Designing an antibody against a cyclic nucleotide-binding domain-containing protein

The target was a cyclic nucleotide-binding domain-containing protein from Nitrososphaerota, or possibly one domain of it.

Target sequence: MGEIGEVMHLARSGRLIVKLSSEARPGEILVDASGKRVGKIAELIGPVKAPYASVIPMTDRTAKLVGAKVFSAGMAKPARRQRR

The site spanned strands, loops and a little helix, mixing hydrophobic side chains with charged ones, most of them positive. The binder was an antibody Fv.

Starting design: VH: QVQLTESGPGLVAPSQSLSITCTVSGFSLDDAYMHWVRQPPGKGLEWLVVIRDDGIKLYNSALKSRLSISKDNSKSQVFLKMNSLQTDDTAMYYCARGIILDYWGQGTTLTVSS VL: DIELTQSPATLSVTPGDSVSLSCRASQSIEFFLHWYQQKSHESPRLLIKYASELESGIPSRFSGSGSGTDFTLSINSVETEDFGMYFCQQNYQYPLTFGGGTKLEIK

Modelled complex:
Amino acid sequence: MGEIGEVMHLARSGRLIVKLSSEARPGEILVDASGKRVGKIAELIGPVKAPYASVIPMTDRTAKLVGAKVFSAGMAKPARRQRR
Amino acid sequence: QVQLTESGPGLVAPSQSLSITCTVSGFSLDDAYMHWVRQPPGKGLEWLVVIRDDGIKLYNSALKSRLSISKDNSKSQVFLKMNSLQTDDTAMYYCARGIILDYWGQGTTLTVSS
Amino acid sequence: DIELTQSPATLSVTPGDSVSLSCRASQSIEFFLHWYQQKSHESPRLLIKYASELESGIPSRFSGSGSGTDFTLSINSVETEDFGMYFCQQNYQYPLTFGGGTKLEIK
């Protein structure tokens, strides 16, 4: 399971700001370590060498995500079974 | 089980202030987004405000100057205050939970009339 | 603010008909569109989340489709308990907004 990055903070706009550690694209669905849905990448922001993702949250417990690692669930990939 | 129940004054005179309370059970307010939504008689739904799980508040910009929201997790209560009431503030007022508003209270009616 | 436009305003049908309700957004909201049913004197009830995901406990005759700006709620073989108001709602960005509603009524 490929780590995508780490949640840095919840912006005032309601977006999760994720510091990326690997390639990501707008539209990707992110999950937490247990496979639960976190959100969808809306856009990439920041410098080319150190990009961030602005993520629309899809979970109610967004404050508890700060500091958490996030992983790609993919958009079109045939993936391993997703956790409930 | 998740439950939400609104309570409020029912009838208020113009220019006065509204104070309504949403009492919740079955979850912690620190784990939830809580919203207020209103519906004038025979009309559609208007989103008013959210208090996020981190305590940050976002308002309907048209009403921001008149609204405030707060919560008290030890009482399991969310509070809406609205100042300078006018007759067109007459509506059913709902509290709702979640990023997608999956749980709603039964609503409390506010009538603004002389 | 993102405006949601629902059409038609009223849809008169006979039980057993299949119907589609439209919701159009003033800008792309991706799949962040949700559908609610509201019967007379009741609170709204979530039917469909994220454009096409059926909420637990909702009959399978309800389905949703669309993305971007154009969304459809479909009811396959309308039952008598389905008459009432239907609203779409977006949470793509704040402020959250609702469509004006479609009234589904018996012909």

Heavy- and light-chain residues carry the prefixes H: and L:, and target residues have none. Numbering is sequential along each chain and follows no antibody scheme.

At the start, the heavy chain met Leu10 to Arg12 and much of the stretch from Pro57 to Lys64. The light chain covered Ile29, Ile56 and Met58 and formed salt bridges with Arg37 and Lys40. Every gain, loss and tie described here was computed rather than measured, as was every structure.

Design 1. H:Ala32Tyr, in CDR-H1, left predicted affinity about the same. The alanine had made no consistent contact, whereas the tyrosine reached Asp60, which also gained a hydrogen bond to the H:Tyr33 backbone. H:Asp53 lost its packing against Thr62 and Ala63, however, so the changes may have cancelled out. The starting design remained the running best.

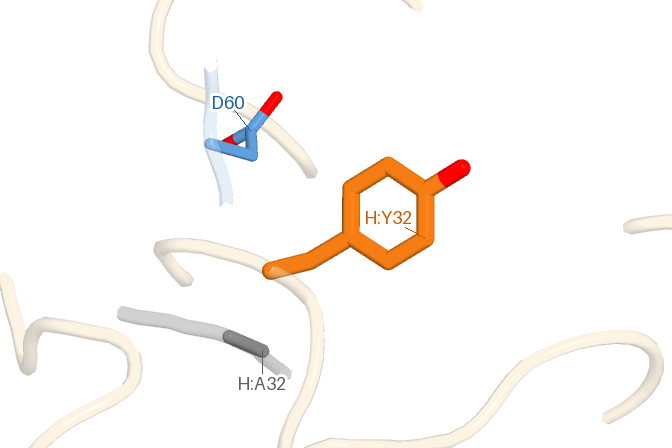
H:Ala32Tyr beside Asp60, with the old side chain in gray, the new one in orange and the target in blue. Dashes in these pictures mark polar contacts in a single prediction; only those that persist from model to model count as bonds in the text.

Design 2. H:Tyr33Leu, L:Phe32Arg, L:Asn91Pro and L:Tyr94Pro together made predicted affinity fall sharply. H:Tyr33 had hydrogen-bonded to Thr62, and L:Phe32 had lain against Lys40, Ile56 and Met58. The variant could not be placed reliably, so repulsion near Lys40 and distortion of CDR-L3 by the prolines were only possible explanations.

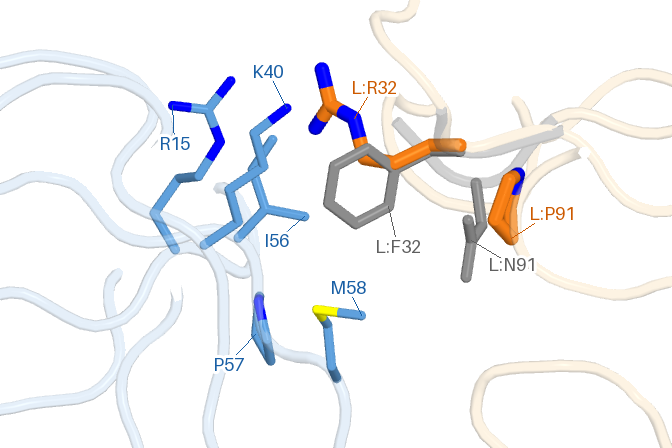
L:Phe32Arg and L:Asn91Pro laid onto the earlier pose, near Arg15, Lys40, Ile56 and Met58.

Design 3. With H:Ile99Leu, in CDR-H3, predicted affinity held steady. Leucine kept the isoleucine's contacts with Pro57, Thr59 and Asp60, including the hydrogen bond from its own backbone, and added Met58. Either isomer seemed to fit, and the substitution was not kept.

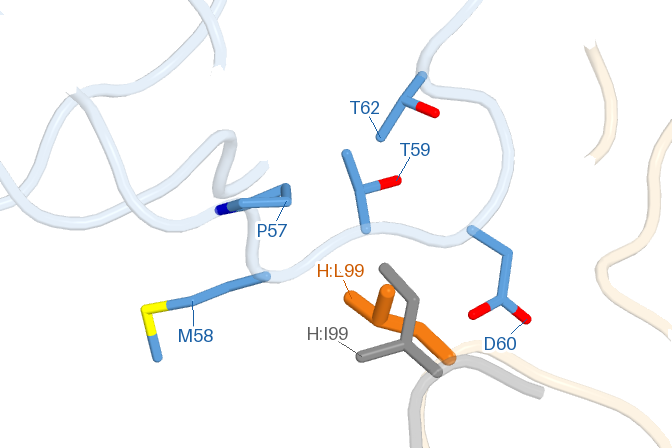
H:Ile99Leu with Pro57, Met58, Thr59 and Asp60.

Design 4. The combination of H:Tyr33Ile, H:Asp53Leu, H:Ile99Met and L:Tyr50Met brought a large fall in predicted affinity. No trustworthy pose emerged. H:Tyr33 and H:Asp53 had both hydrogen-bonded to Thr62, which hydrocarbon side chains cannot do. That loss plausibly contributed, although no single substitution could be blamed.

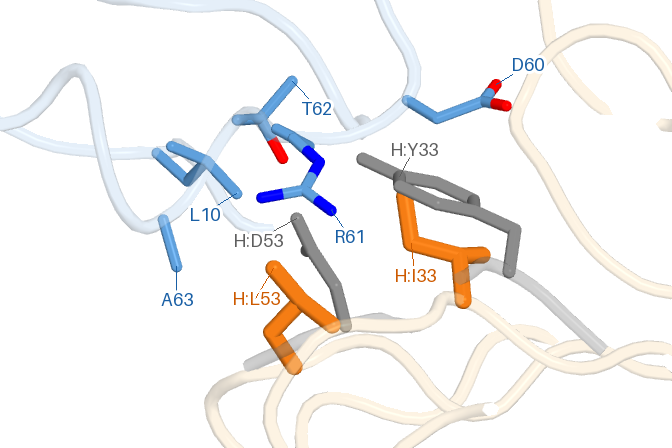
H:Asp53Leu and H:Tyr33Ile with Leu10 and Asp60 to Ala63.

Design 5. After H:Arg52Lys, L:Glu30Leu, L:Tyr50Ser and L:Tyr94Leu, predicted affinity fell steeply. The lysine did not reproduce the arginine's hydrogen bonds to the Ala11 and Arg12 backbone. L:Leu30 touched Ala42 in place of the Lys40 salt bridge, and the serine reached neither Arg37 nor Met58. The antibody also shifted, and H:Asp31 lost its salt bridge to Lys64. New contacts elsewhere apparently could not make up the difference.

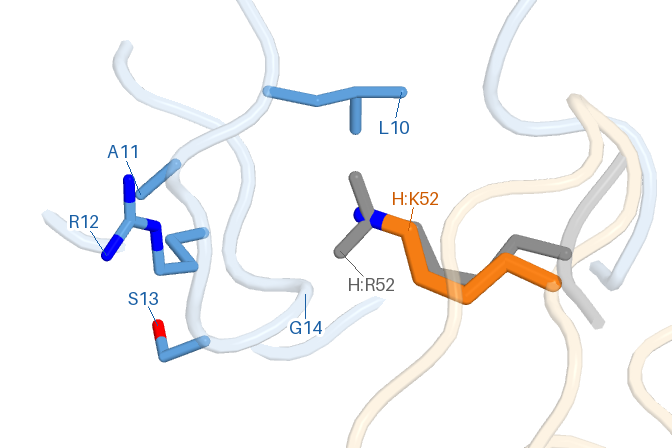
H:Arg52Lys beside the stretch from Leu10 to Gly14.

Design 6. L:Tyr50Thr, in CDR-L2, lowered predicted affinity. The tyrosine had rested against Arg37 and Met58, while threonine made no lasting contact, and L:Phe32 lost Met58 as well. A broad ring can cover both a methionine and the long stem of an arginine, and threonine was probably too short to do so.

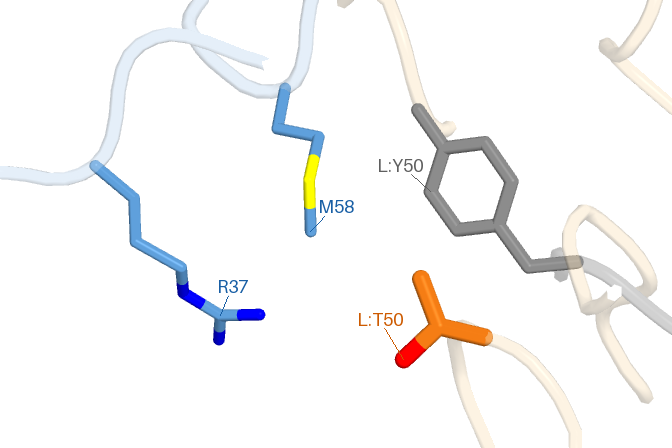
L:Tyr50Thr with Arg37 and Met58.

Design 7. H:Arg52Asn, H:Asp53Asn, L:Phe32Trp and L:Tyr94Gly sent predicted affinity far below the running best. The two CDR-H2 residues had hydrogen-bonded to separate stretches of target backbone. Asparagine is polar, but it lacks arginine's reach and aspartate's charge. The pose was too uncertain to show whether this or the light-chain changes mattered more.

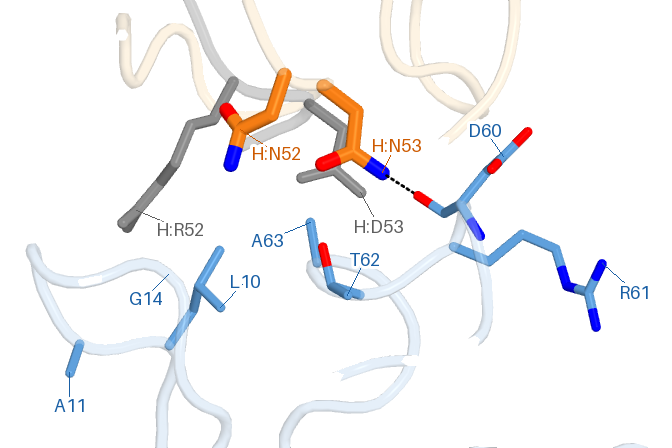
H:Asp53Asn and H:Arg52Asn with Leu10, Ala11, Gly14 and Asp60 to Ala63.

Design 8. With H:Tyr33Ala, H:Ile99Leu, H:Ile100Thr and L:Tyr92Ala, predicted affinity fell. Trimming the tyrosines removed a hydrogen bond to Thr62 and left only glancing contact at those positions with Asp60 and Ile56. The pose moved, and H:Arg52 exchanged its bond to the Ala11 backbone for one to Gly14. Since H:Ile99Leu had been neutral alone and neither residue at H:100 engaged the target, the missing rings were the likelier cause.

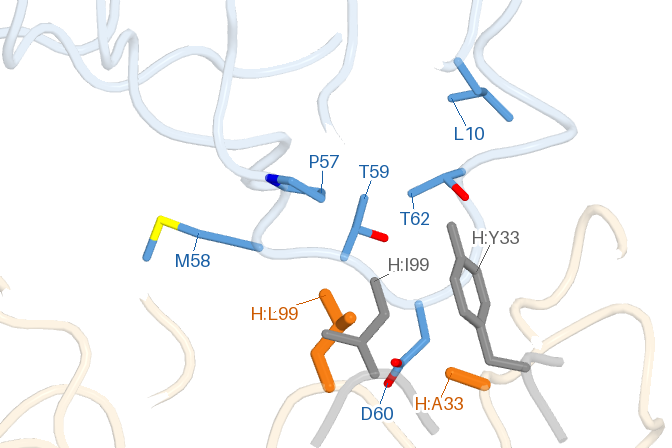
H:Ile99Leu and H:Tyr33Ala with Pro57 to Asp60 and Thr62.

Design 9. H:Arg52Tyr, H:Asp53Gly, L:Tyr50Lys and L:Asn91Glu caused a steep drop in predicted affinity. They removed the CDR-H2 side chains that had bonded to the target backbone and put a positive charge where a ring had met Arg37. Either change could have hurt, but there was no dependable pose to check.

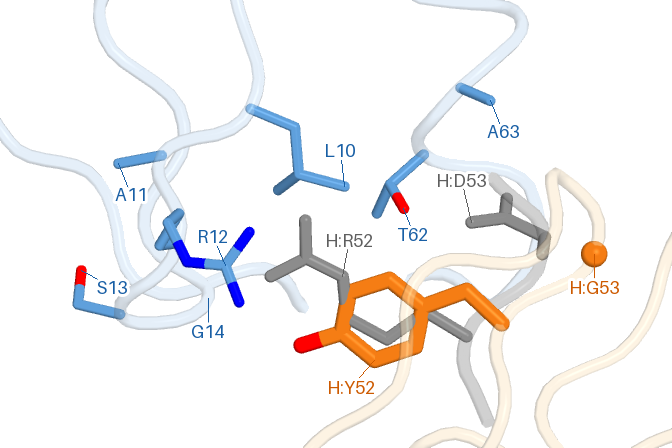
H:Arg52Tyr and H:Asp53Gly laid onto the earlier pose, with Leu10 to Gly14, Thr62 and Ala63.

Design 10. H:Asp53Arg alone made predicted affinity fall sharply. The aspartate had hydrogen-bonded to the Thr62 side chain and to the backbone of Thr62 and Ala63, whereas arginine merely leaned on Ala63. Backbone NH groups at the start of a helix often favor a short hydrogen-bond acceptor. Arginine is a long donor, and its charge probably also sat poorly near Arg61 and Lys64.

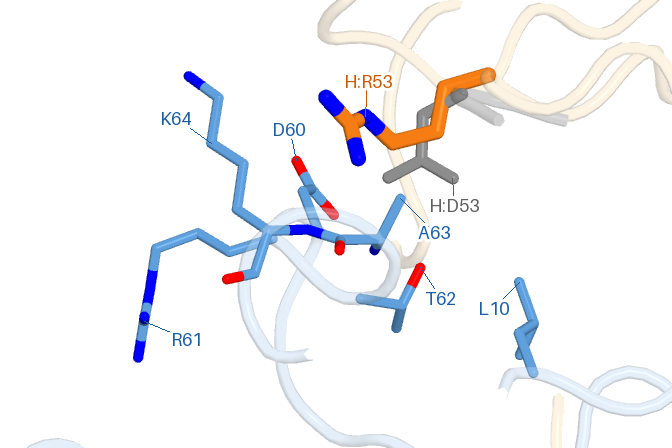
H:Asp53Arg with Leu10 and Asp60 to Lys64.

Design 11. L:Tyr92Arg, in CDR-L3, made little difference to predicted affinity. Arginine preserved the packing against Ile56, although it brought a positive charge close to Arg15. This suggested that the contact did not require an aromatic ring. The running best was unchanged.

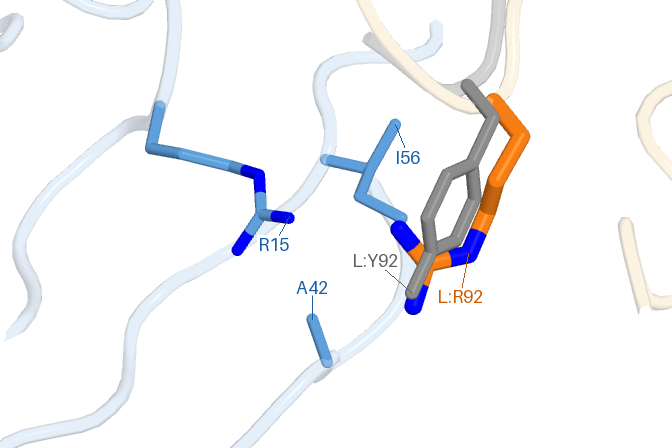
L:Tyr92Arg with Arg15, Ala42 and Ile56.

Design 12. When H:Asp53Leu, H:Gly98Asp, H:Ile99Tyr and L:Phe32Leu were combined, predicted affinity fell a long way. Leucine could not supply the hydrogen bonds of H:Asp53, and the new aspartate replaced a glycine near Asp60, risking repulsion. These remained inferences from the old contacts, because the variant had no reliable placement.

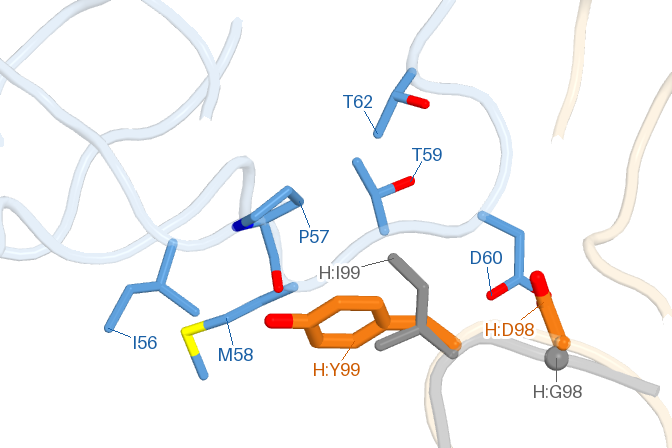
H:Ile99Tyr and H:Gly98Asp laid onto the earlier pose, with Ile56 to Asp60 and Thr62.

Design 13. H:Asp31Asn, H:Asp53Thr, H:Leu58Gln and H:Gly98Asn left predicted affinity roughly level. The Lys64 salt bridge disappeared, as did the bonds from H:53 to the target backbone, but the threonine still hydrogen-bonded to Thr62. New hydrogen bonds from H:Gln58 to the Arg12 backbone and from H:Asn98 to Asp60 may have compensated. The starting design was still the running best.

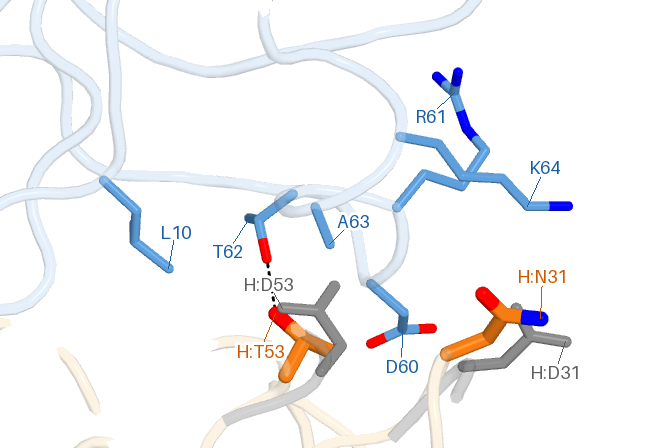
H:Asp53Thr and H:Asp31Asn with Leu10 and Asp60 to Lys64.

Design 14. With H:Ala32Tyr, H:Tyr33Ala, L:Glu30Ser and L:Tyr92His, predicted affinity rose. The CDR-H1 tyrosine effectively moved back one position and still lay against Asp60. H:Arg52 gave up Leu10 and Ala11 for hydrogen bonds to Thr62 and the Gly14 backbone, perhaps using space vacated by the old ring. Histidine kept the Ile56 contact, while serine lost the Lys40 salt bridge. H:Ala32Tyr had been neutral alone and H:Tyr33Ala had been part of a losing set, so the two may have worked as a pair, but their effect was not separated from the light-chain changes. All four substitutions were carried forward in the new running best.

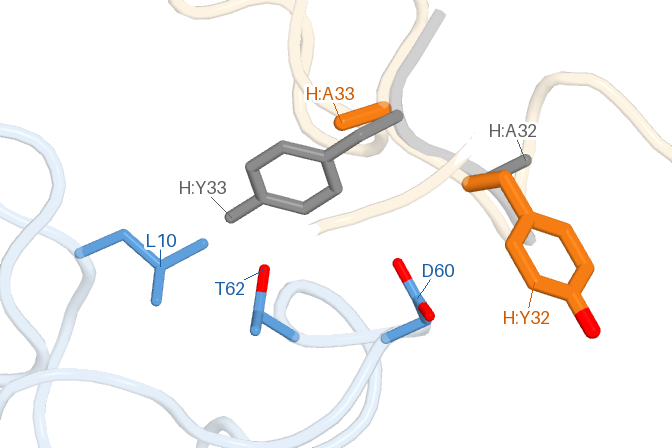
H:Tyr33Ala and H:Ala32Tyr with Leu10, Asp60 and Thr62.

Design 15. L:Glu53Tyr, in CDR-L2, reduced predicted affinity relative to design 14. The glutamate had formed a salt bridge with Arg37, which the tyrosine only grazed, and L:Tyr50 lost its contact with Arg37 too. The acid may have both paired with the arginine and held it against that ring.

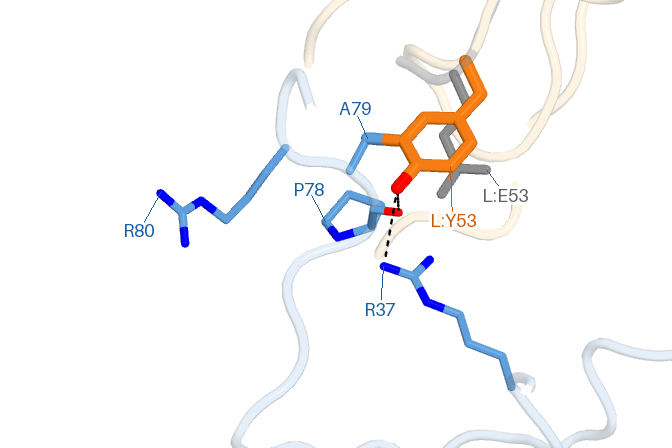
L:Glu53Tyr with Arg37 and Pro78 to Arg80.

Design 16. H:Tyr32Phe, H:Asp53Met, H:Gly98Phe and L:Ser52His produced a large fall in predicted affinity. Methionine touched Asp60 and Arg61 but made none of the aspartate's hydrogen bonds, and H:Arg52 lost its bonds to Gly14 and Thr62. H:Phe98 settled against Asp60 as H:Phe32 largely let go of it, and the histidine made no steady contact. Trading polar bonds for nonpolar bulk probably suited this charged loop poorly.

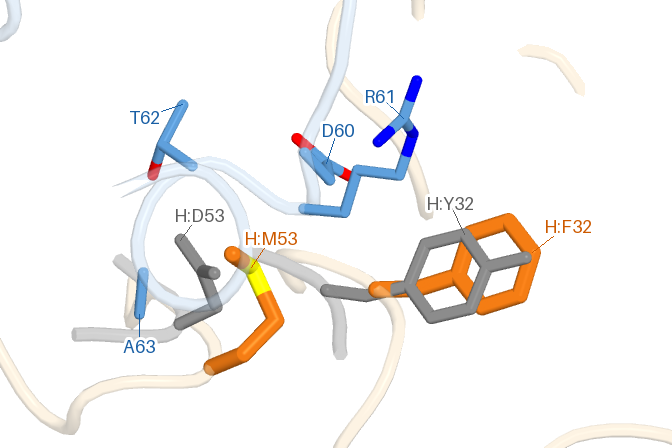
H:Asp53Met and H:Tyr32Phe with Asp60 to Ala63.

Design 17. After H:Leu58Ile, in CDR-H2, predicted affinity was essentially unchanged. Leucine had rested on Ser13, while isoleucine only brushed Arg12, Ser13 and Gly14, suggesting that this packing contributed little. Design 14 remained the running best.

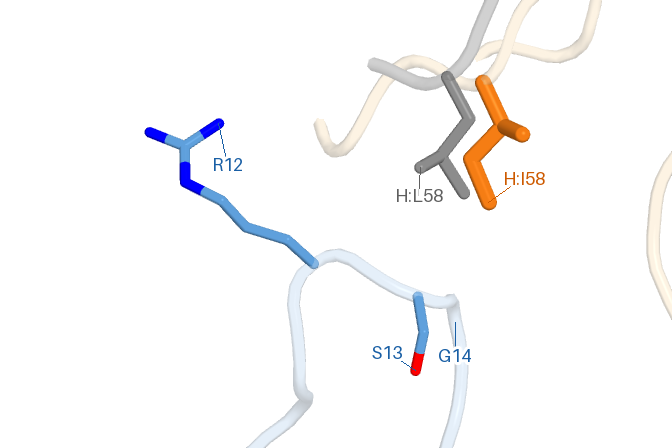
H:Leu58Ile with Arg12, Ser13 and Gly14.

Design 18. H:Asp54Gly, also in CDR-H2, raised predicted affinity. The aspartate had lain against Leu10 and Ala63, and glycine scarcely reached Ala63, so its own contacts did not explain the gain. Nearby, H:Arg52 returned to Leu10 and swapped its bonds to Gly14 and Thr62 for one to the Thr59 backbone, while the H:Ala33 backbone bonded to Asp60. Glycine's small size and flexibility may have let the loops settle more comfortably. The substitution was kept.

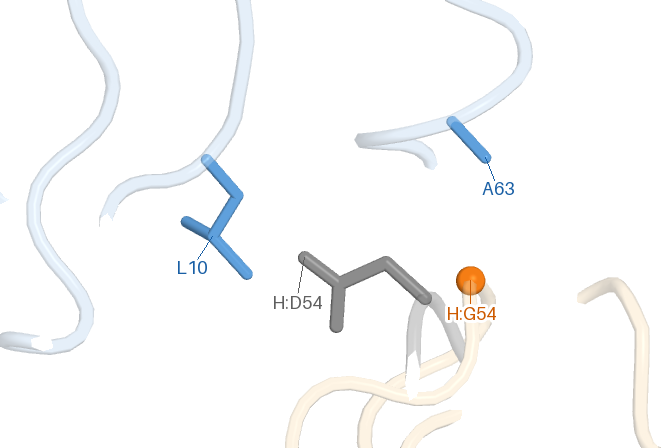
H:Asp54Gly with Leu10 and Ala63.

Design 18 was the best overall, with a confidently modelled interface and predicted affinity far above the start. It carried H:Ala32Tyr, H:Tyr33Ala, H:Asp54Gly, L:Glu30Ser and L:Tyr92His.

Final design: VH: QVQLTESGPGLVAPSQSLSITCTVSGFSLDDYAMHWVRQPPGKGLEWLVVIRDGGIKLYNSALKSRLSISKDNSKSQVFLKMNSLQTDDTAMYYCARGIILDYWGQGTTLTVSS VL: DIELTQSPATLSVTPGDSVSLSCRASQSISFFLHWYQQKSHESPRLLIKYASELESGIPSRFSGSGSGTDFTLSINSVETEDFGMYFCQQNHQYPLTFGGGTKLEIK

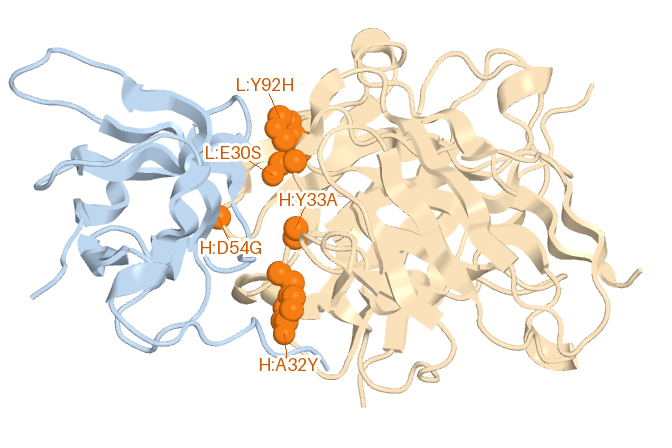
The whole final complex, with the target in pale blue, the binder in pale orange and the side chains that differ from the start as orange spheres.

On the heavy chain, the predictions favored hydrogen bonds to the stretch from Thr59 to Ala63. The clearest preference was for a short acceptor at H:53, where aspartate served well and threonine was tolerated in one combination. Arginine at H:52 reached the target backbone, although its replacements were only tested in groups, and glycine was preferred over aspartate at H:54. Isoleucine or leucine at H:99 covered the Pro57 to Asp60 segment. Tyrosine at H:32 with alanine at H:33 was favored as part of a larger set of changes.

On the light chain, the predictions favored a tyrosine at L:50 against Met58 and Arg37, with an acid at L:53 to pair with that arginine. L:Phe31 and L:Phe32 covered the hydrophobic patch formed by Ile29, Ile56 and Met58, though neither was tested alone. L:92 accepted varied side chains large enough to reach Ile56, and serine sufficed at L:30, where it finally hydrogen-bonded to Lys40. The predictions argued against a positive or hydrophobic side chain at H:53, a small one at L:50, loss of the Arg37 salt bridge, and most attempts to replace several central contacts at once.